Mutating a minibinder against ADP-L-glycero-D-manno-heptose-6-epimerase

Target sequence: MKCLVTGGAGFIGSHIIRHLLECGYETICFDNFDPTYDINTKKGNISPFLENNNFELIEGDVRDRELLKKAITDIDYIFDEAAVV

Starting binder, 94 residues: QSEKEKKRKKFLKNKKEIERILYNMDPKDSGGLNIIIVKPLNDESPKPYIPVREILKKILKEAAGIDPSEVDGLTDEEIKELLKEAREKFLENQ

The predicted pose of the binder on its target:
């Protein structure tokens, strides 16, 4: 079972990732680390997951179609939390 | 064969649809949680149920102090509005 969480380093996204990993799912964090948010907070949100073999980080923007196409290959579930305001 | 080719065509169609959705998700729905399910071509395998509402209840309790019992009677749209509010409170506390 493989899940992708857009905006996964954010507040809501990181909670979603934590629960998915606790369920035993392979989980991709897809986040652009936009500097308009505190990058250290984003890194802190996902730092517990970096030791988990089921976790993968892809730094990217959902508007990058080629990167997104690669990221969604073999994905079972997508949780879209990436908000651009 | 015919059945394998049919499954491959269904997968490619779903992949294109997911890409179109994600490509067009730029910013008009900026405050909500959108759940897009991409299933493998072979749906015969049992998959664990993803307890999305239970995950969202935990997030709402942790982020905004909302009692999970208050979420039980809400529609998905009402839950999206609560998540938007919880996100705003989180950002205020940064």

All structures and binding changes here are computer predictions, and none has been measured.

Should we keep Glu62Asp, cut it, or be indifferent? Glu62 lies in the binder's second helix, and its partners are unknown because the starting design cannot be placed reliably on the target. Indifferent: predicted binding is flat. The placement stays uncertain with the shorter acid, and the starting design remains the parent.

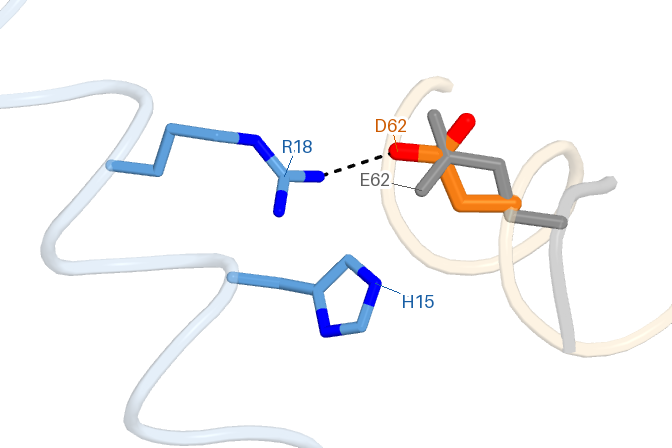
Glu62Asp with target His15 and Arg18, showing the old side chain in gray, the new one in orange and target residues in blue. In every panel, a dashed line is a polar contact in that particular model; a bond that most other predictions lack is treated as absent in the text.

Is Ser30Val, in a binder loop with no established contacts, predicted to give the better binder? No, the two are comparable. This candidate also fails to settle on the target, so there are no contacts to interpret.

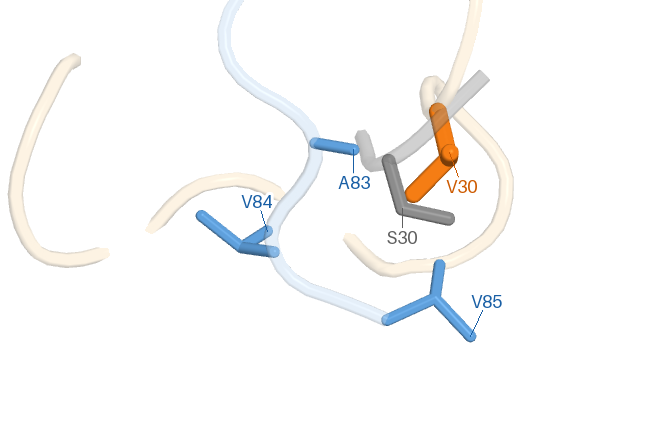
Ser30Val with target Ala83, Val84 and Val85.

Do Ser30Gly, Glu62Asp and Ala63Val together increase binding, decrease it or leave it unchanged? None of the old residues has a known partner. Predicted binding increases, and this candidate becomes the parent. It takes up a definite position, with Gly30 grazing target Val84. Asp62 forms a salt bridge with target Arg18 and a hydrogen bond to His15's helix neighbor His19, while Val63 rests against target Phe11, Ile12 and His15. A greasy contact beside a charge pair plausibly anchors the second helix. Asp62 was insufficient alone, but no single mutation can be credited.

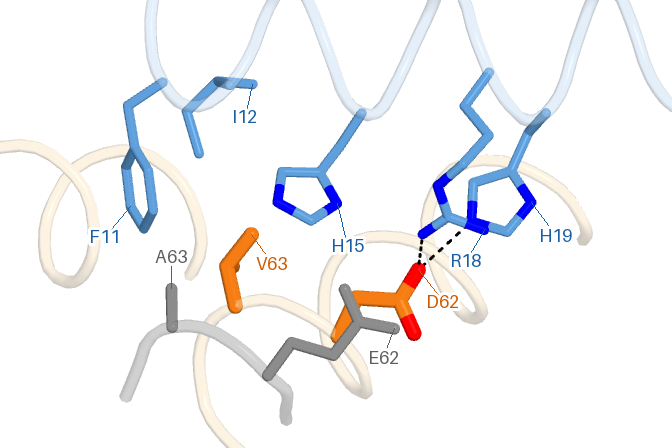
Glu62Asp and Ala63Val with target Phe11, Ile12, His15, Arg18 and His19.

How would you describe the impact of Ile59Thr, where the second helix leans on target His15, Ile16 and His19? Positive, by prediction, and it is carried forward. Thr59 retains only Ile16, but binder Ile55 now reaches target His19 and binder Val52 reaches target Tyr77. A smaller side chain may let the helix seat better, even though binder Lys47 loses its salt bridge to target Asp76.

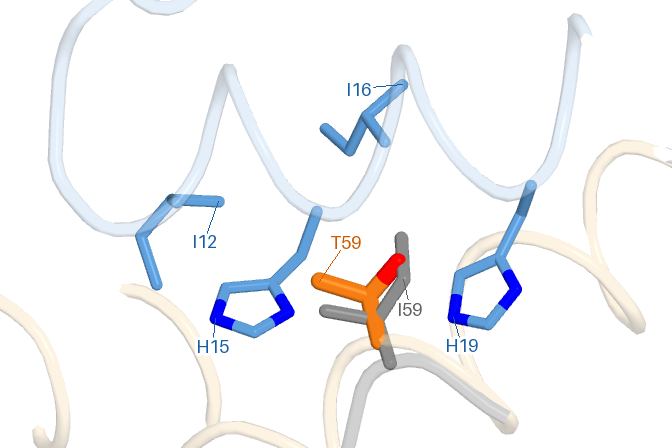
Ile59Thr with target Ile12, His15, Ile16 and His19.

Does Leu83Glu hurt binding? Leu83, in the binder's third helix, just brushes target Ile12. Yes, it is predicted to hurt, and it is dropped. Glu83 lies more fully against Ile12 but comes close to target Glu81. Repulsion between the acids probably contributes, and a charged group is a poor partner for isoleucine.

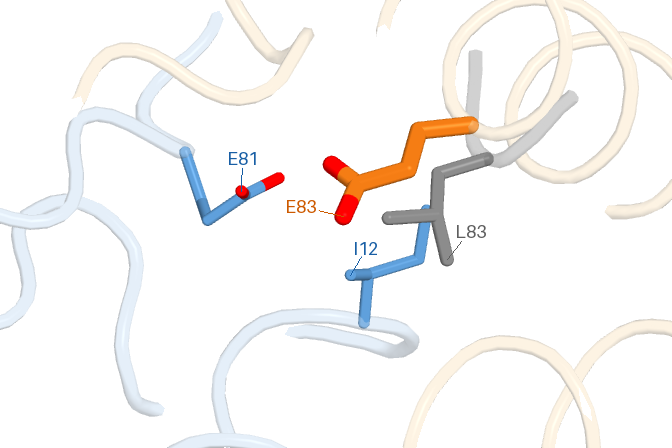
Leu83Glu with target Ile12 and Glu81.

What is your call on Thr59Val, given that Thr59 sits against target Ile16? Indifferent: modelled binding is about level, so threonine stays. Val59 touches target His15 as well as Ile16. Valine matches threonine's shape without its hydroxyl, suggesting that the earlier gain came from size more than polarity.

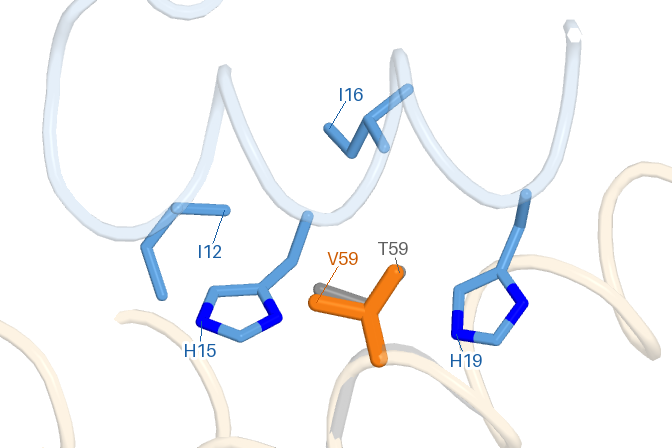
Thr59Val with target Ile12, His15, Ile16 and His19.

Do Ile18Thr and Val38Arg make a better binder? Ile18, in the first helix, contacts target Lys69 and Ile72. Val38, just past the binder's strand, lies against target Ile75, Asp76 and Ile78 and pairs its backbone with Asp76. Yes, predicted binding is far better, and this is the new parent. Thr18 keeps Ile72. Arg38 keeps the backbone pairing and adds hydrogen bonds to the backbone of target Ile72, Thr73 and Ile75. Binder Met25 also gains contacts with target Arg65 and Ile72. Arginine suits the exposed carbonyls at the end of a helix, so it may cap this one, although the two mutations' shares are unresolved.

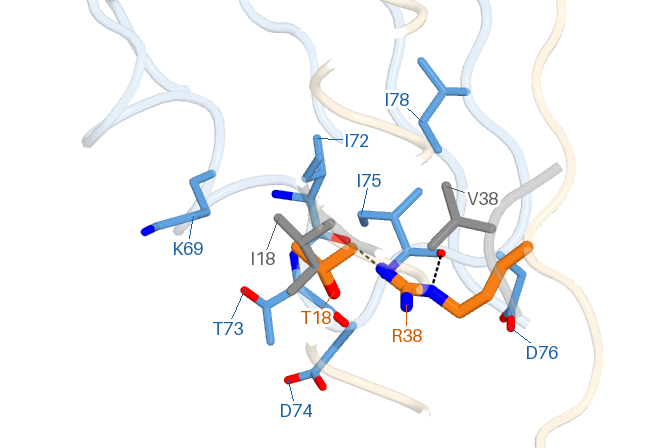
Val38Arg and Ile18Thr with target Lys69, Ile72, Thr73, Asp74, Ile75, Asp76 and Ile78.

Which way does Tyr23Asp move binding, when Tyr23 in the first helix has no lasting contact with the target? Neither way: the prediction is essentially unchanged, and the parent stands. Asp23 finds no partner either, so this position probably faces away from the interface.

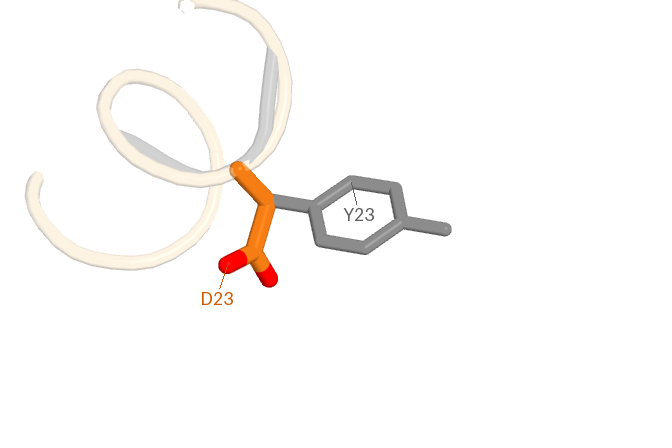
Tyr23Asp, with no target residue near enough to draw.

What impact does Tyr23Asp have when joined by Gly32Gln and Leu91Lys? Loop residue Gly32 skims target Asp80, and Leu91 in the third helix skims target Tyr37. Most likely a negligible one, and none is kept. Asp23 and Gln32 hold no steady contact, while Lys91 still grazes Tyr37. Binder Leu33 loses some packing as Gly31 gains a backbone bond to target Ala82, changes that may offset each other.

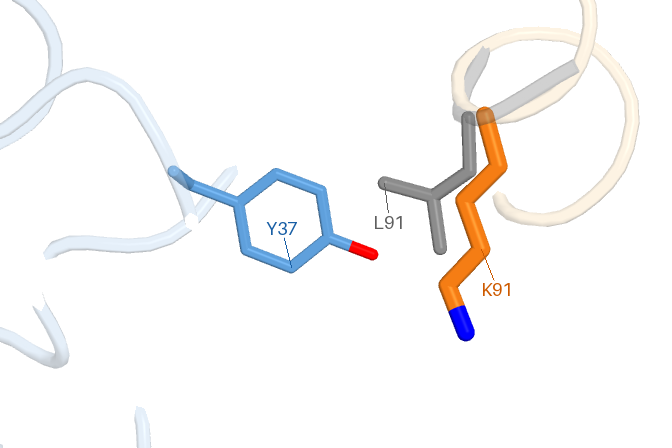
Leu91Lys with target Tyr37.

Do Met25Gln, Arg38Met and Leu91Val hurt binding? Met25, in the first helix, nestles among target Leu68, Ile72, Ile78 and Asp80 and hydrogen-bonds through backbone to Arg65. Arg38 binds the target helix's end, and Leu91 is peripheral. Yes, the predicted loss is large, and the parent stays. Gln25 trades its contacts for a hydrogen bond to Asp80, and Val91 grazes target Val85. Met38 keeps the backbone pairing with Asp76 but cannot cap the helix. Losing both hydrophobic packing and the cap is a likely cause, though the blame cannot be divided.

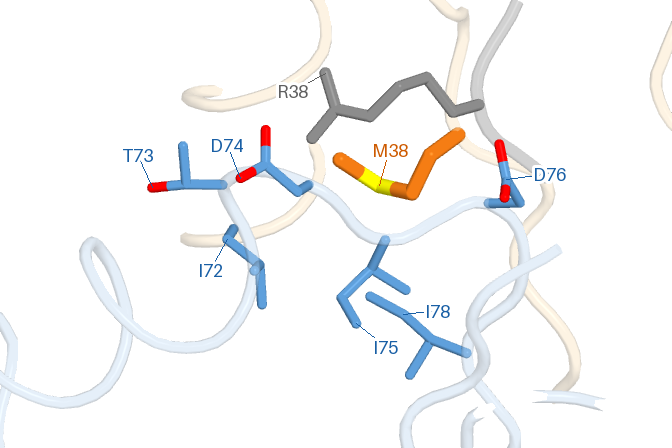
Arg38Met with target Ile72, Thr73, Asp74, Ile75, Asp76 and Ile78.

Would you keep Phe11Gln with Ile36Tyr? The binder's Phe11, in its first helix, has no regular partner, and strand residue Ile36 pairs its backbone with target Ile78. Predicted binding is flat, so neither is adopted. Gln11 stays clear of the target. Tyr36 preserves the pairing and adds packing against target Ile78 and Asp80, suggesting that the backbone matters most here.

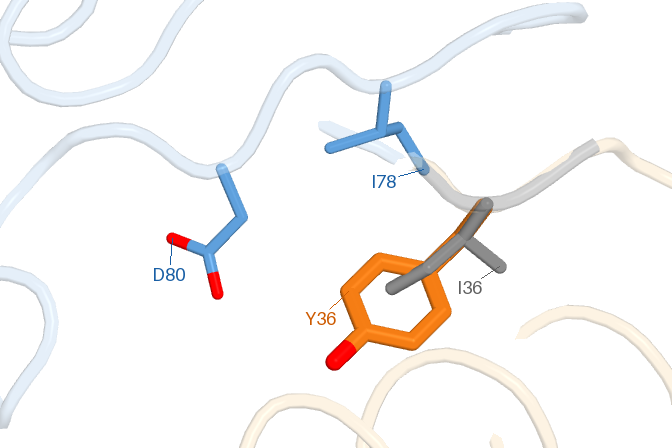
Ile36Tyr with target Ile78 and Asp80.

Is a candidate with Ile35Leu and Leu83Ile the better binder? Strand residue Ile35 rests on target Phe79, and Leu83 lightly meets target Ile12. No, it is predicted worse and set aside. Leu35 still meets Phe79 and Ile83 presses on Ile12, but binder Leu33 and Val52 both lose Phe79. Isoleucine generally favors strands and leucine helices, so either swap could disturb the packing. Charge cannot explain this loss, and both replacements at 83 draw closer to Ile12 without benefit.

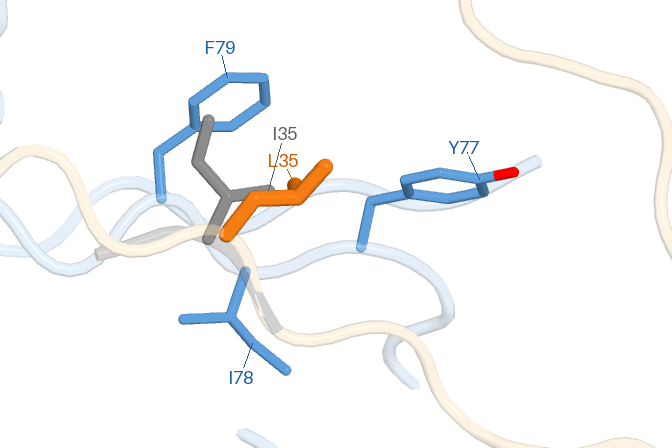
Ile35Leu with target Tyr77, Ile78 and Phe79.

Does binding rise, fall or hold with Leu33Phe, Ile36Thr and Phe90Met? Loop residue Leu33 fits against target Ile16, Phe79 and Glu81, and Ile36 pairs with the target strand. Phe90, in the third helix, contacts target Phe11 and Tyr37. It falls in the prediction, so the parent is retained. Phe33 keeps Glu81 but exchanges Ile16 and Phe79 for Ile12, Thr36 keeps the pairing, and Met90 loses Tyr37. The ring at 33 may fit poorly where leucine sat, but it is not tested alone.

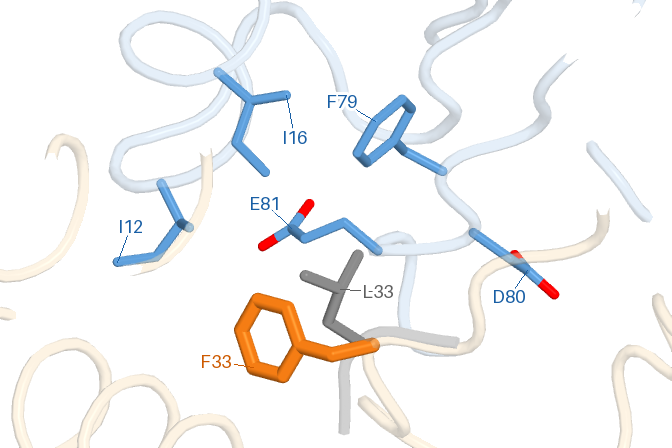
Leu33Phe with target Ile12, Ile16, Phe79, Asp80 and Glu81.

How would you describe Phe11Gln with Phe90Tyr, which alter a noncontacting binder residue and the ring touching target Phe11 and Tyr37? The expected impact is negligible, and the parent is unchanged. Gln11 again touches nothing consistently. Tyr90 keeps target Phe11 and gives up Tyr37, so that second contact seems dispensable.

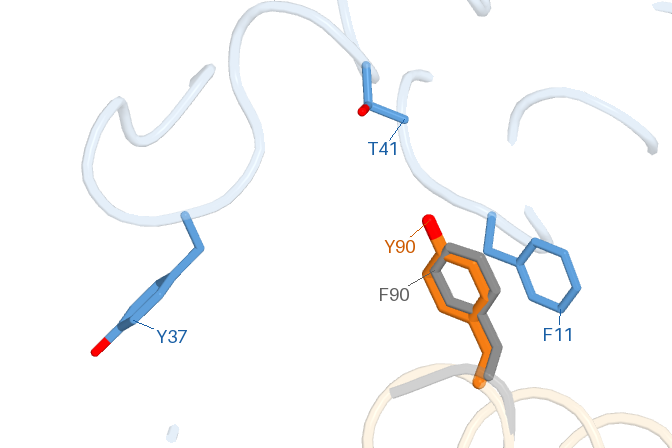
Phe90Tyr with target Phe11, Tyr37 and Thr41.

Do Met25Lys and Phe90Leu hurt binding? Met25 occupies the patch around target Leu68, Ile72 and Ile78, while Phe90 spans target Phe11 and Tyr37. Yes, predicted binding is far worse, and both are dropped. Lys25 leaves the patch to form a salt bridge with target Asp80, touch Val84 and bond to the Ala82 backbone. Binder Ile21 loses its hold on target Ile72 and Ile78. Leu90 keeps only Phe11, as the tolerated Tyr90 did. Both large losses replace Met25 with a polar residue, which implicates it without isolating it.

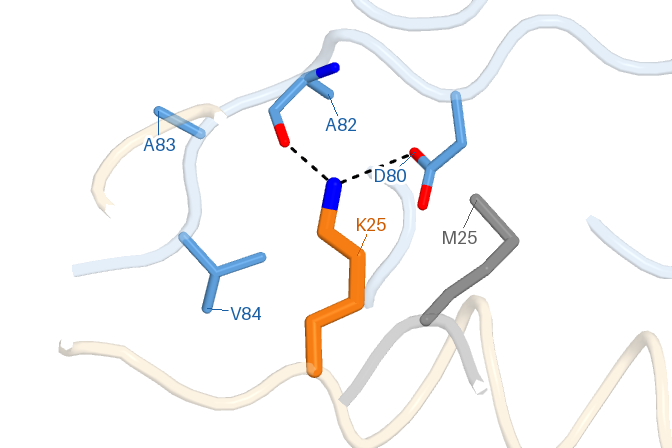
Met25Lys with target Asp80, Ala82, Ala83 and Val84, the old binder laid onto the new pose.

Would you keep or cut Lys28Ile, at a loop position that brushes target Ala83 and Val84? It makes little difference to computed binding, so lysine stays. Ile28 only grazes Val84, probably too lightly for its greasier side chain to help.

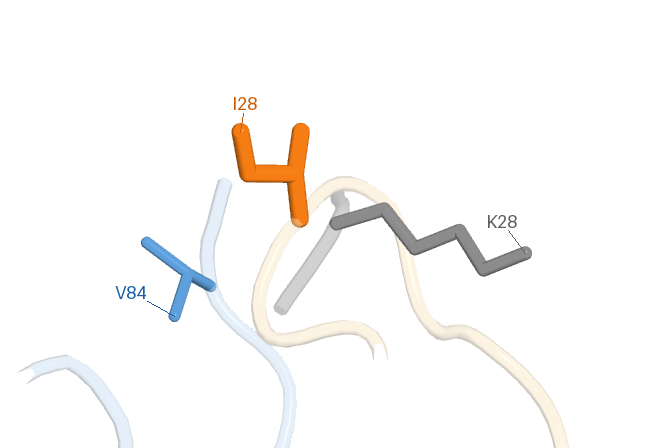
Lys28Ile with target Val84.

The best design carries Ile18Thr, Ser30Gly, Val38Arg, Ile59Thr, Glu62Asp and Ala63Val. It is predicted to bind far better than the start, with a confidently modelled interface.

Final binder: QSEKEKKRKKFLKNKKETERILYNMDPKDGGGLNIIIRKPLNDESPKPYIPVREILKKTLKDVAGIDPSEVDGLTDEEIKELLKEAREKFLENQ

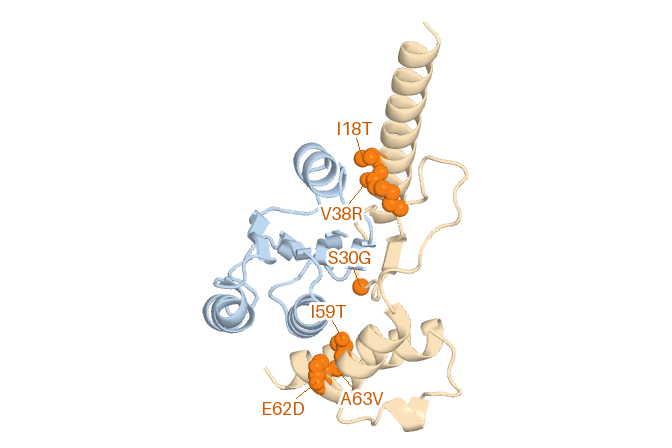
The final complex, with the target pale blue, the binder pale orange and side chains that differ from the start as orange spheres.

The predictions favor a binder that pairs a strand with target Asp76, Ile78 and Asp80 and covers the hydrophobic surfaces on both sides. On one side, binder Ile21, Leu22 and Met25 supply nonpolar side chains for target Leu68, Ile72 and Ile78, with arginine at 38 reaching the backbone at the helix end. On the other, binder Leu33, Ile35 and Val52 supply aliphatic packing around target Phe79.

Along the target helix bearing Ile12 and Ile16, the favored design has a small branched residue at binder 59, valine at 63 and an aromatic ring at 90. Binder Asp62, Glu19 and Arg87 complement target Arg18, Lys69 and Glu81, respectively. Binder positions 11, 23 and 28 appear tolerant.

The predictions argue against an acid at binder 83 and, less directly, against polar residues at 25, losing Arg38, or reshaping the side chains that meet target Phe79. A new salt bridge seems a poor trade for well-fitted hydrophobic packing.